User: My target is dynein light chain roadblock-type 2 from Aphidini aphids: MNDIHHEFEETVKRIQSHNGVDGVIVVNNNGDLITSTLDMRSSVNNAEMMSKLADNAKGFVRNLDPTNELTVLRMGSKRREVLVAPGKFHLNIFFRQIIF
The starting minibinder is: SSAESFVEVMVELLLGMPDDERLELFEDFVELEAISAGDDDEEVRRAIARTIIELLKRGMDDDVIEAMIDYFEDYSDDEDDELFKEVEEAVKS

Computed backbone of the complex, before any changes:
């Protein structure tokens, strides 16, 4: 019970508790859900969609410059911002409200 | 690398919050990076150092910066920590 899944779970809950943070999802590099502060259905759907989107973005960045790498994928909309941060072993996905 | 991803997200989130939440979010994010990086302590140290330096450039409050530097000392190798020296040099006015 005190494995890496449990450590991620407690940490993302604390991050979610901060003002303006609407959601946190952690996904492994195969697209499998590790933990999430959202409901299960949203978490699975977002994990699948964002993993595919991140893979395409990584490919695009490398195609433009093979010595470069994607650091963040940032998607803004009228009411929400999504920040996708690739890590060494995991993909971290953050949702926040756009204030004003 | 995960350090550069951490810096970009962390800076954006911290700039959008009130001062009294900034240190706590920073510490929580460092913990997330540490879990994500596995045994790569240098990756975590790079993420912390680069975040502090970027926030200095963005005019983050001195009290918040000092608290982050105090936190960073827990991740520093006192004898040969070039990253900690880089942070200290960036703090000079």
């Amino acid at each position: 019970m005190n494995d890496i899944h449990h450590e991620f779970e407690e940490t993302v809950k604390r991050i979610q508790s901060h003002n303006g943070v609407d959601g946190v999802i952690v996904v492994n590099n195969n697209g499998d859900l590790i933990t999430s502060t959202l409901d299960m259905r949203s978490s699975v759907n977002n994990a699948e969609m964002m993993s595919k989107l991140a893979d395409n973005a990584k490919g695009f960045v490398r195609n433009l410059d093979p010595t470069n790498e994607l650091t963040v994928l940032r998607m803004g909309s009228k009411r929400r911002e999504v920040l996708v941060a690739p890590g060494k072993f995991h993909l971290n996905i953050f949702f926040r409200q756009i204030i004003f | 690398s995960s350090a550069e991803s951490f810096v970009e997200v962390m800076v954006e989130l911290l700039l959008g919050m009130p001062d009294d939440e900034r240190l706590e979010l920073f510490e929580d994010f460092v913990e997330l990076e540490a879990i994500s990086a596995g045994d790569d302590d240098e990756e975590v140290r790079r993420a912390i150092a680069r975040t502090i330096i970027e926030l200095l450039k963005r005019g983050m409050d001195d009290d918040v910066i000092e608290a982050m530097i105090d936190y960073f000392e827990d991740y520093s190798d006192d004898e040969d920590d070039e990253l900690f020296k880089e942070v200290e040099e960036a703090v000079k006015s």
How does it sit?

Expert: All structures and effects here are computed predictions, not measurements. Binder helix 1 lies across the target's strands, with V9 and L13 on L83 and E12 pairing with R74 and R96. Binder helix 2 runs along the target helix spanning I4 to I15.

User: Binder D28 forms a salt bridge with target R14 and a hydrogen bond with H18. Should I expect D28L to leave binding intact, or change it?

Expert: Change it, for the worse, in the prediction. Leucine packs against R14 and I15 but makes neither polar bond, and binder E31 also loses its bridge to R14. That arginine probably needs acidic partners.

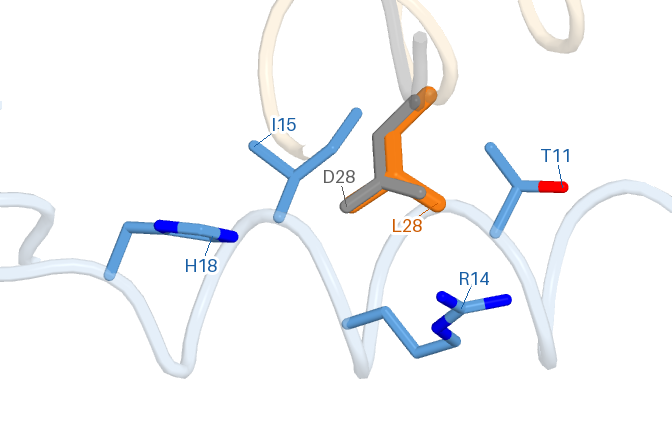
D28L beside target T11, R14, I15 and H18, with the old side chain gray, the new one orange and target residues blue. Only one of the repeated predictions is pictured each time, with dashes for its possible hydrogen bonds; the text goes by what most predictions agree on, which may be fewer bonds.

User: Binder P18 grazes target N19. Sort P18K into stronger binder, weaker binder, or no change.

Expert: No predicted change. Lysine finds no lasting contact, so this loop position seems peripheral.

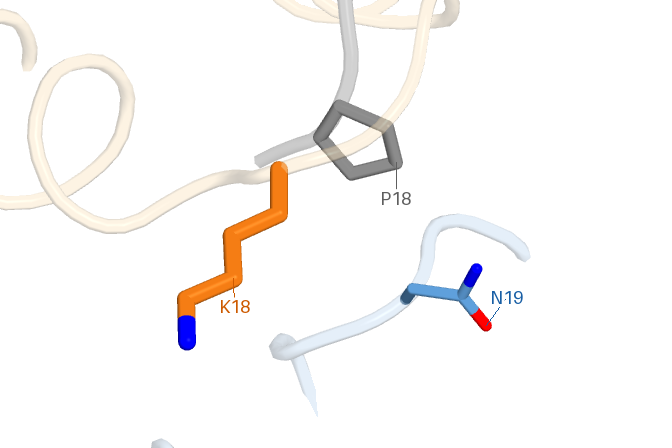
P18K near target N19.

User: Binder S36 hydrogen-bonds to target N92. Is S36Q predicted to bind more strongly?

Expert: Yes, it appears to. Glutamine keeps that bond and adds packing against target F8 and H90, probably filling space serine cannot reach. This variant becomes the reference, which later rounds build on and are compared with.

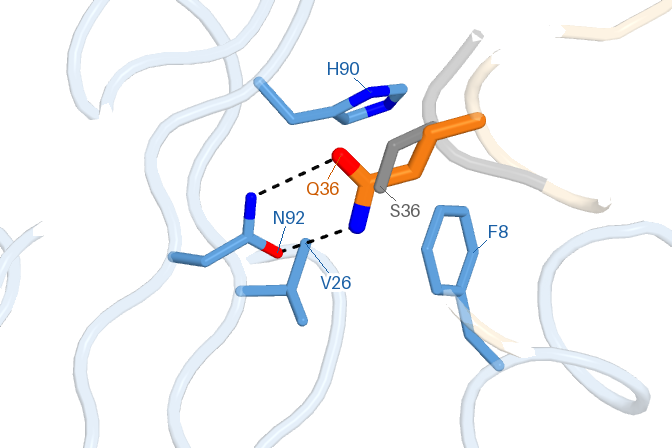
S36Q among target F8, V26, H90 and N92.

User: Binder F6 brushes target N92. Evaluate the effect of F6Y on affinity.

Expert: No discernible effect is predicted. Tyrosine only skims target A85, N92 and F94, and its hydroxyl gains no bond.

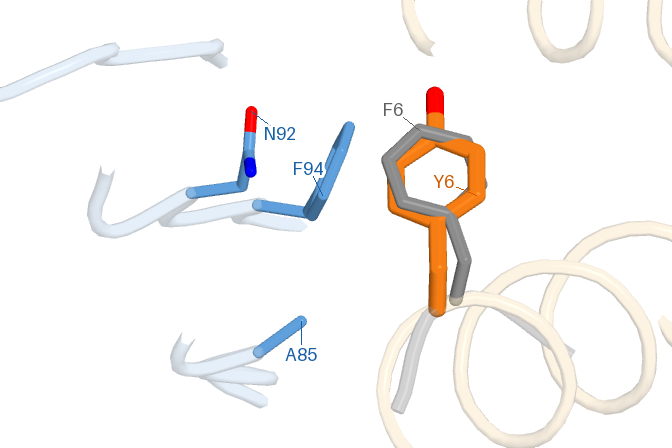
F6Y near target A85, N92 and F94.

User: Binder D28 holds target R14 and H18, while L32 nestles among F8, T11, I15 and F94. Does D28Y with L32V bind more tightly than the reference?

Expert: No; predicted binding is much weaker. The variant has no reliable placement, so its contacts are unknown. Losing the charge and shortening a central hydrophobic side chain could each contribute.

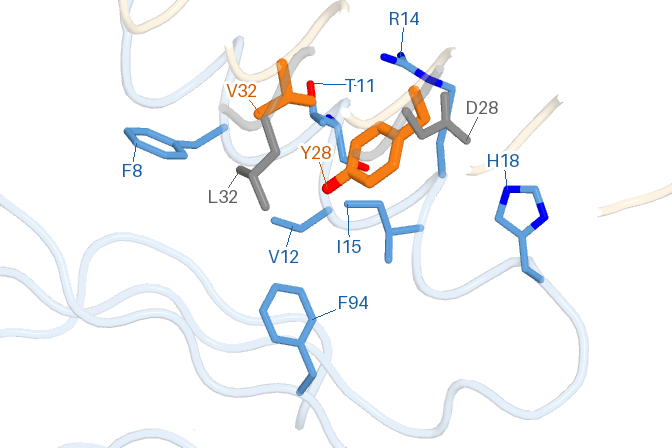
D28Y and L32V overlaid on the reference pose, with target F8, T11, R14, I15, H18 and F94.

User: Binder E4 sits near the like-charged target E69. Should I expect E4D to alter binding?

Expert: It should leave binding intact, by prediction. Aspartate just brushes target T71, suggesting the nearby like charge costs little.

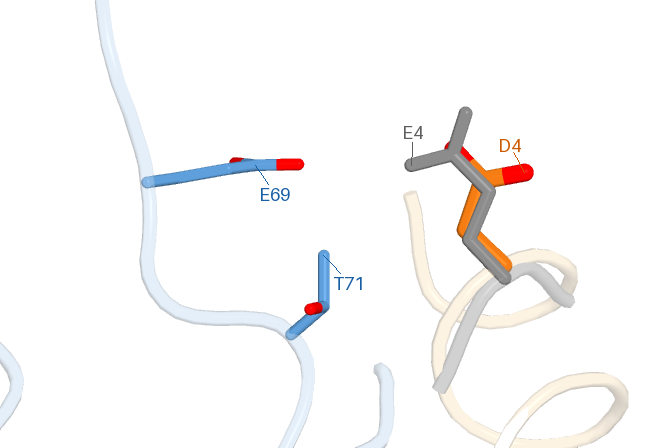
E4D near target E69 and T71.

User: Binder V9 rests on target L83 and F94, and L25 on H18. Which bin for V9K with L25V: stronger, weaker, or unchanged?

Expert: A far weaker binder, as modelled, with no trustworthy pose. Lysine plausibly forces charge into a hydrophobic patch, though the shorter valine at 25 may share responsibility.

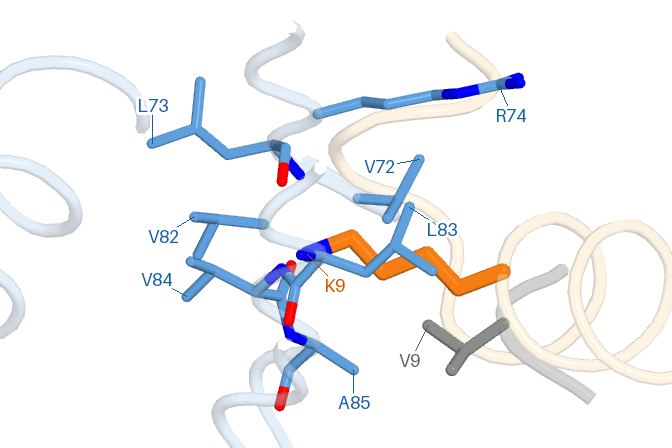
V9K overlaid on the reference pose, with target V72, R74, L83 and A85.

User: Binder F29 contacts target I15 and F94; Q36 contacts F8, H90 and N92. Is F29W with Q36T predicted to bind more strongly?

Expert: No, it appears to bind far more weakly. Tryptophan keeps only F94, and threonine only F8. The larger ring may fit poorly while threonine falls short of N92 and H90, but their effects cannot be separated.

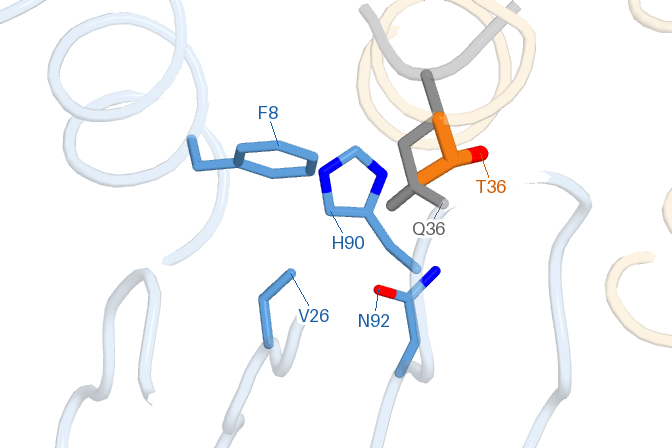
Q36T among target F8, V26, H90 and N92.

User: Binder E24 lightly touches target H18, and F29 lies against I15 and F94. Evaluate E24D with F29L.

Expert: Predicted affinity increases, making this the new reference. Aspartate still grazes H18, and leucine keeps both hydrophobic partners. A smaller side chain may seat better there, but the contacts barely differ, and neither edit can be credited alone.

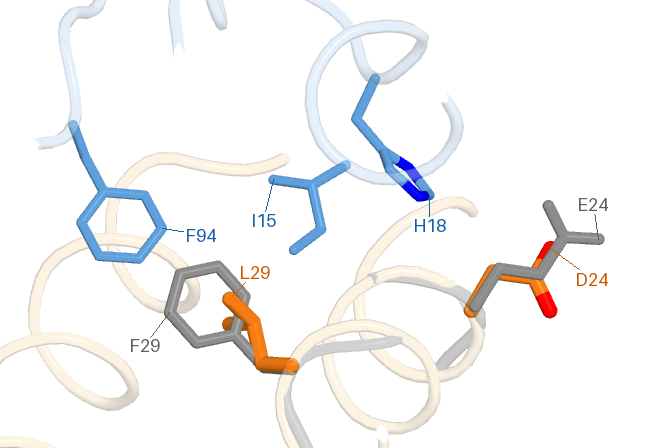
F29L and E24D with target I15, H18 and F94.

User: Binder E21 hydrogen-bonds to the backbone of target N19, and I35 covers I4, E7 and F8. Does E21D with I35K bind more tightly than the reference?

Expert: No; computed binding is weaker. Aspartate keeps the backbone bond and adds one to H18. Lysine bridges to E7 but loses I4. The new polar bonds may not repay the lost hydrophobic cover, though either edit could be responsible.

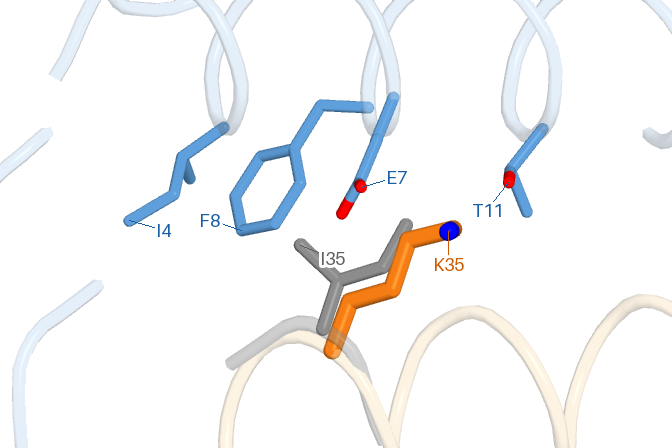
I35K beside target I4, E7, F8 and T11.

User: Binder E33 has no stable target contact. Should I expect E33F to leave binding intact, or change it?

Expert: Leave it intact, the prediction says. Phenylalanine finds no steady partner either.

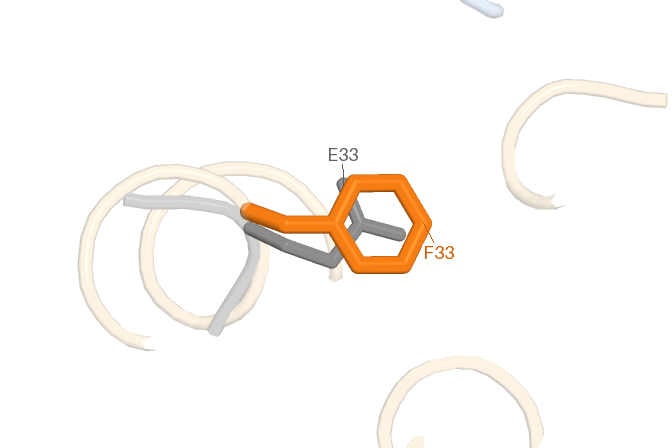
E33F, with no target residue close enough to draw.

User: Binder E12 bridges to target R74, packs against it and L83, and makes a backbone hydrogen bond with R96. E21 bonds to N19. Sort E12D with E21W: stronger, weaker, or unchanged?

Expert: Weaker, as predicted. Aspartate bridges to both R74 and R96, but loses packing on R74 and sits near acidic target E81. Tryptophan gives up the N19 bond and only skims the loop. Either could outweigh the extra bridge.

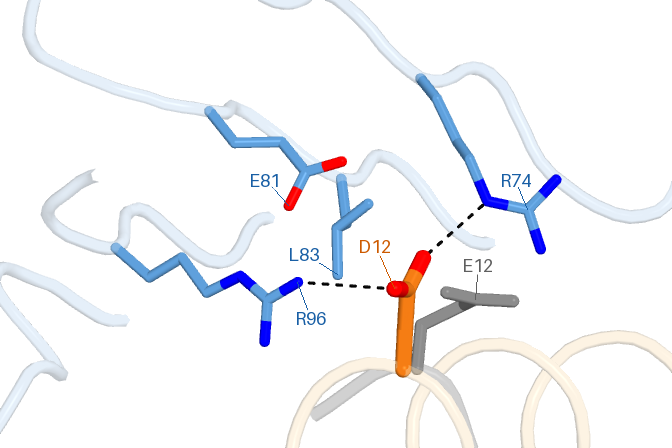
E12D among target R74, E81, L83 and R96.

User: With binder E21 bonded to target N19, and I35 against I4, E7 and F8, is E21A with I35Y predicted to bind more strongly?

Expert: No, it appears much weaker. Alanine loses the N19 bond, while tyrosine keeps all three partners and hydrogen-bonds to E7. The lost bond or the ring's bulk may matter, but the contacts hardly explain so large a drop.

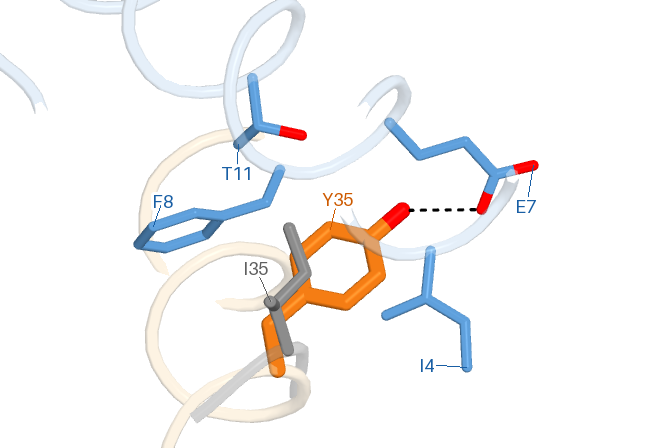
I35Y beside target I4, E7, F8 and T11.

User: Binder loop residue D80 makes no lasting target contact. How does D80A affect affinity?

Expert: There is no discernible predicted effect. Alanine likewise stays clear of the target.

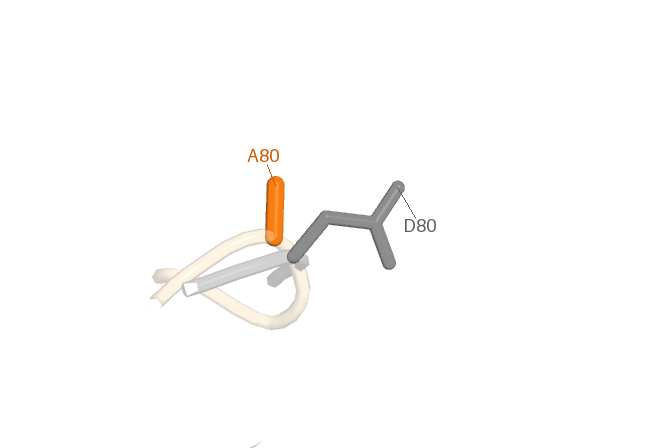
D80A, with no target residue nearby to draw.

User: Binder M17 leans on target H18 and N19. Does M17F bind more tightly than the reference?

Expert: No; modelled binding is weaker. Phenylalanine touches the same residues, so the contacts leave this unexplained. Flexible methionine may follow the loop better than a rigid ring.

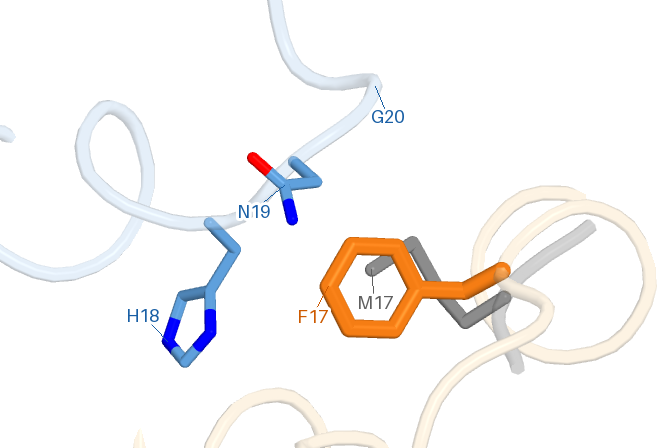
M17F beside target H18, N19 and G20.

User: Binder S2 touches target G87 and K88. Should I expect S2D to change binding?

Expert: Predicted binding stays intact. Aspartate keeps only K88 and forms no salt bridge, so its charge seems to add little.

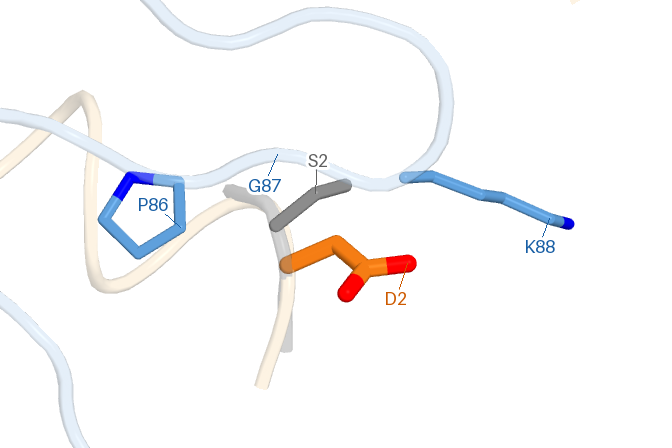
S2D near target P86, G87 and K88.

User: Which design comes out best, and what does this target want?

Expert: The best carries S36Q, E24D and F29L, with a confidently modelled interface and better predicted binding than the start: SSAESFVEVMVELLLGMPDDERLDLFEDLVELEAIQAGDDDEEVRRAIARTIIELLKRGMDDDVIEAMIDYFEDYSDDEDDELFKEVEEAVKS

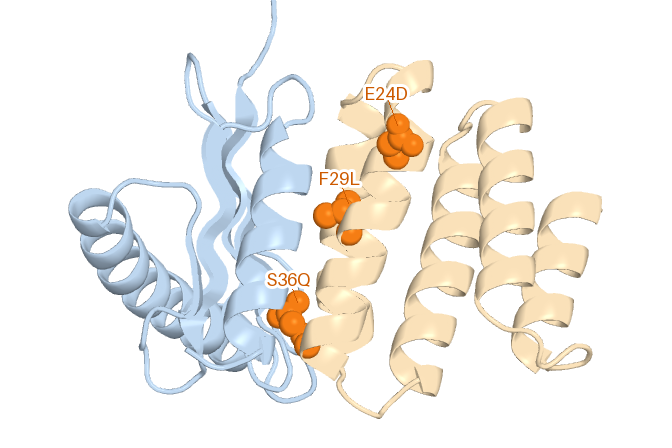
The final complex, target pale blue and binder pale orange, with side chains that differ from the start as orange spheres.

The predictions favor a hydrophobic center of moderate-sized side chains: binder V9 and L13 over target A85, L83 and F94, L29 and L32 against I15 and F94, and I35 over I4 and F8. Around it, they favor acidic binder D28 and E31 facing target R14, E12 facing R74, E21 reaching the N19 backbone, and flexible M17 against that loop. Binder position 36 suits a long polar side chain that bonds to target N92 while reaching F8 and H90.

Single edits argue against leucine at binder 28 and phenylalanine at 17. Paired edits caution, less conclusively, against lysine at 9 or 35, larger rings at 29 or 35, shortening 12, 25, 32 or 36, and replacing E21. Binder positions 2, 4, 6, 18, 33 and 80 tolerate the edits tried, without predicted gain.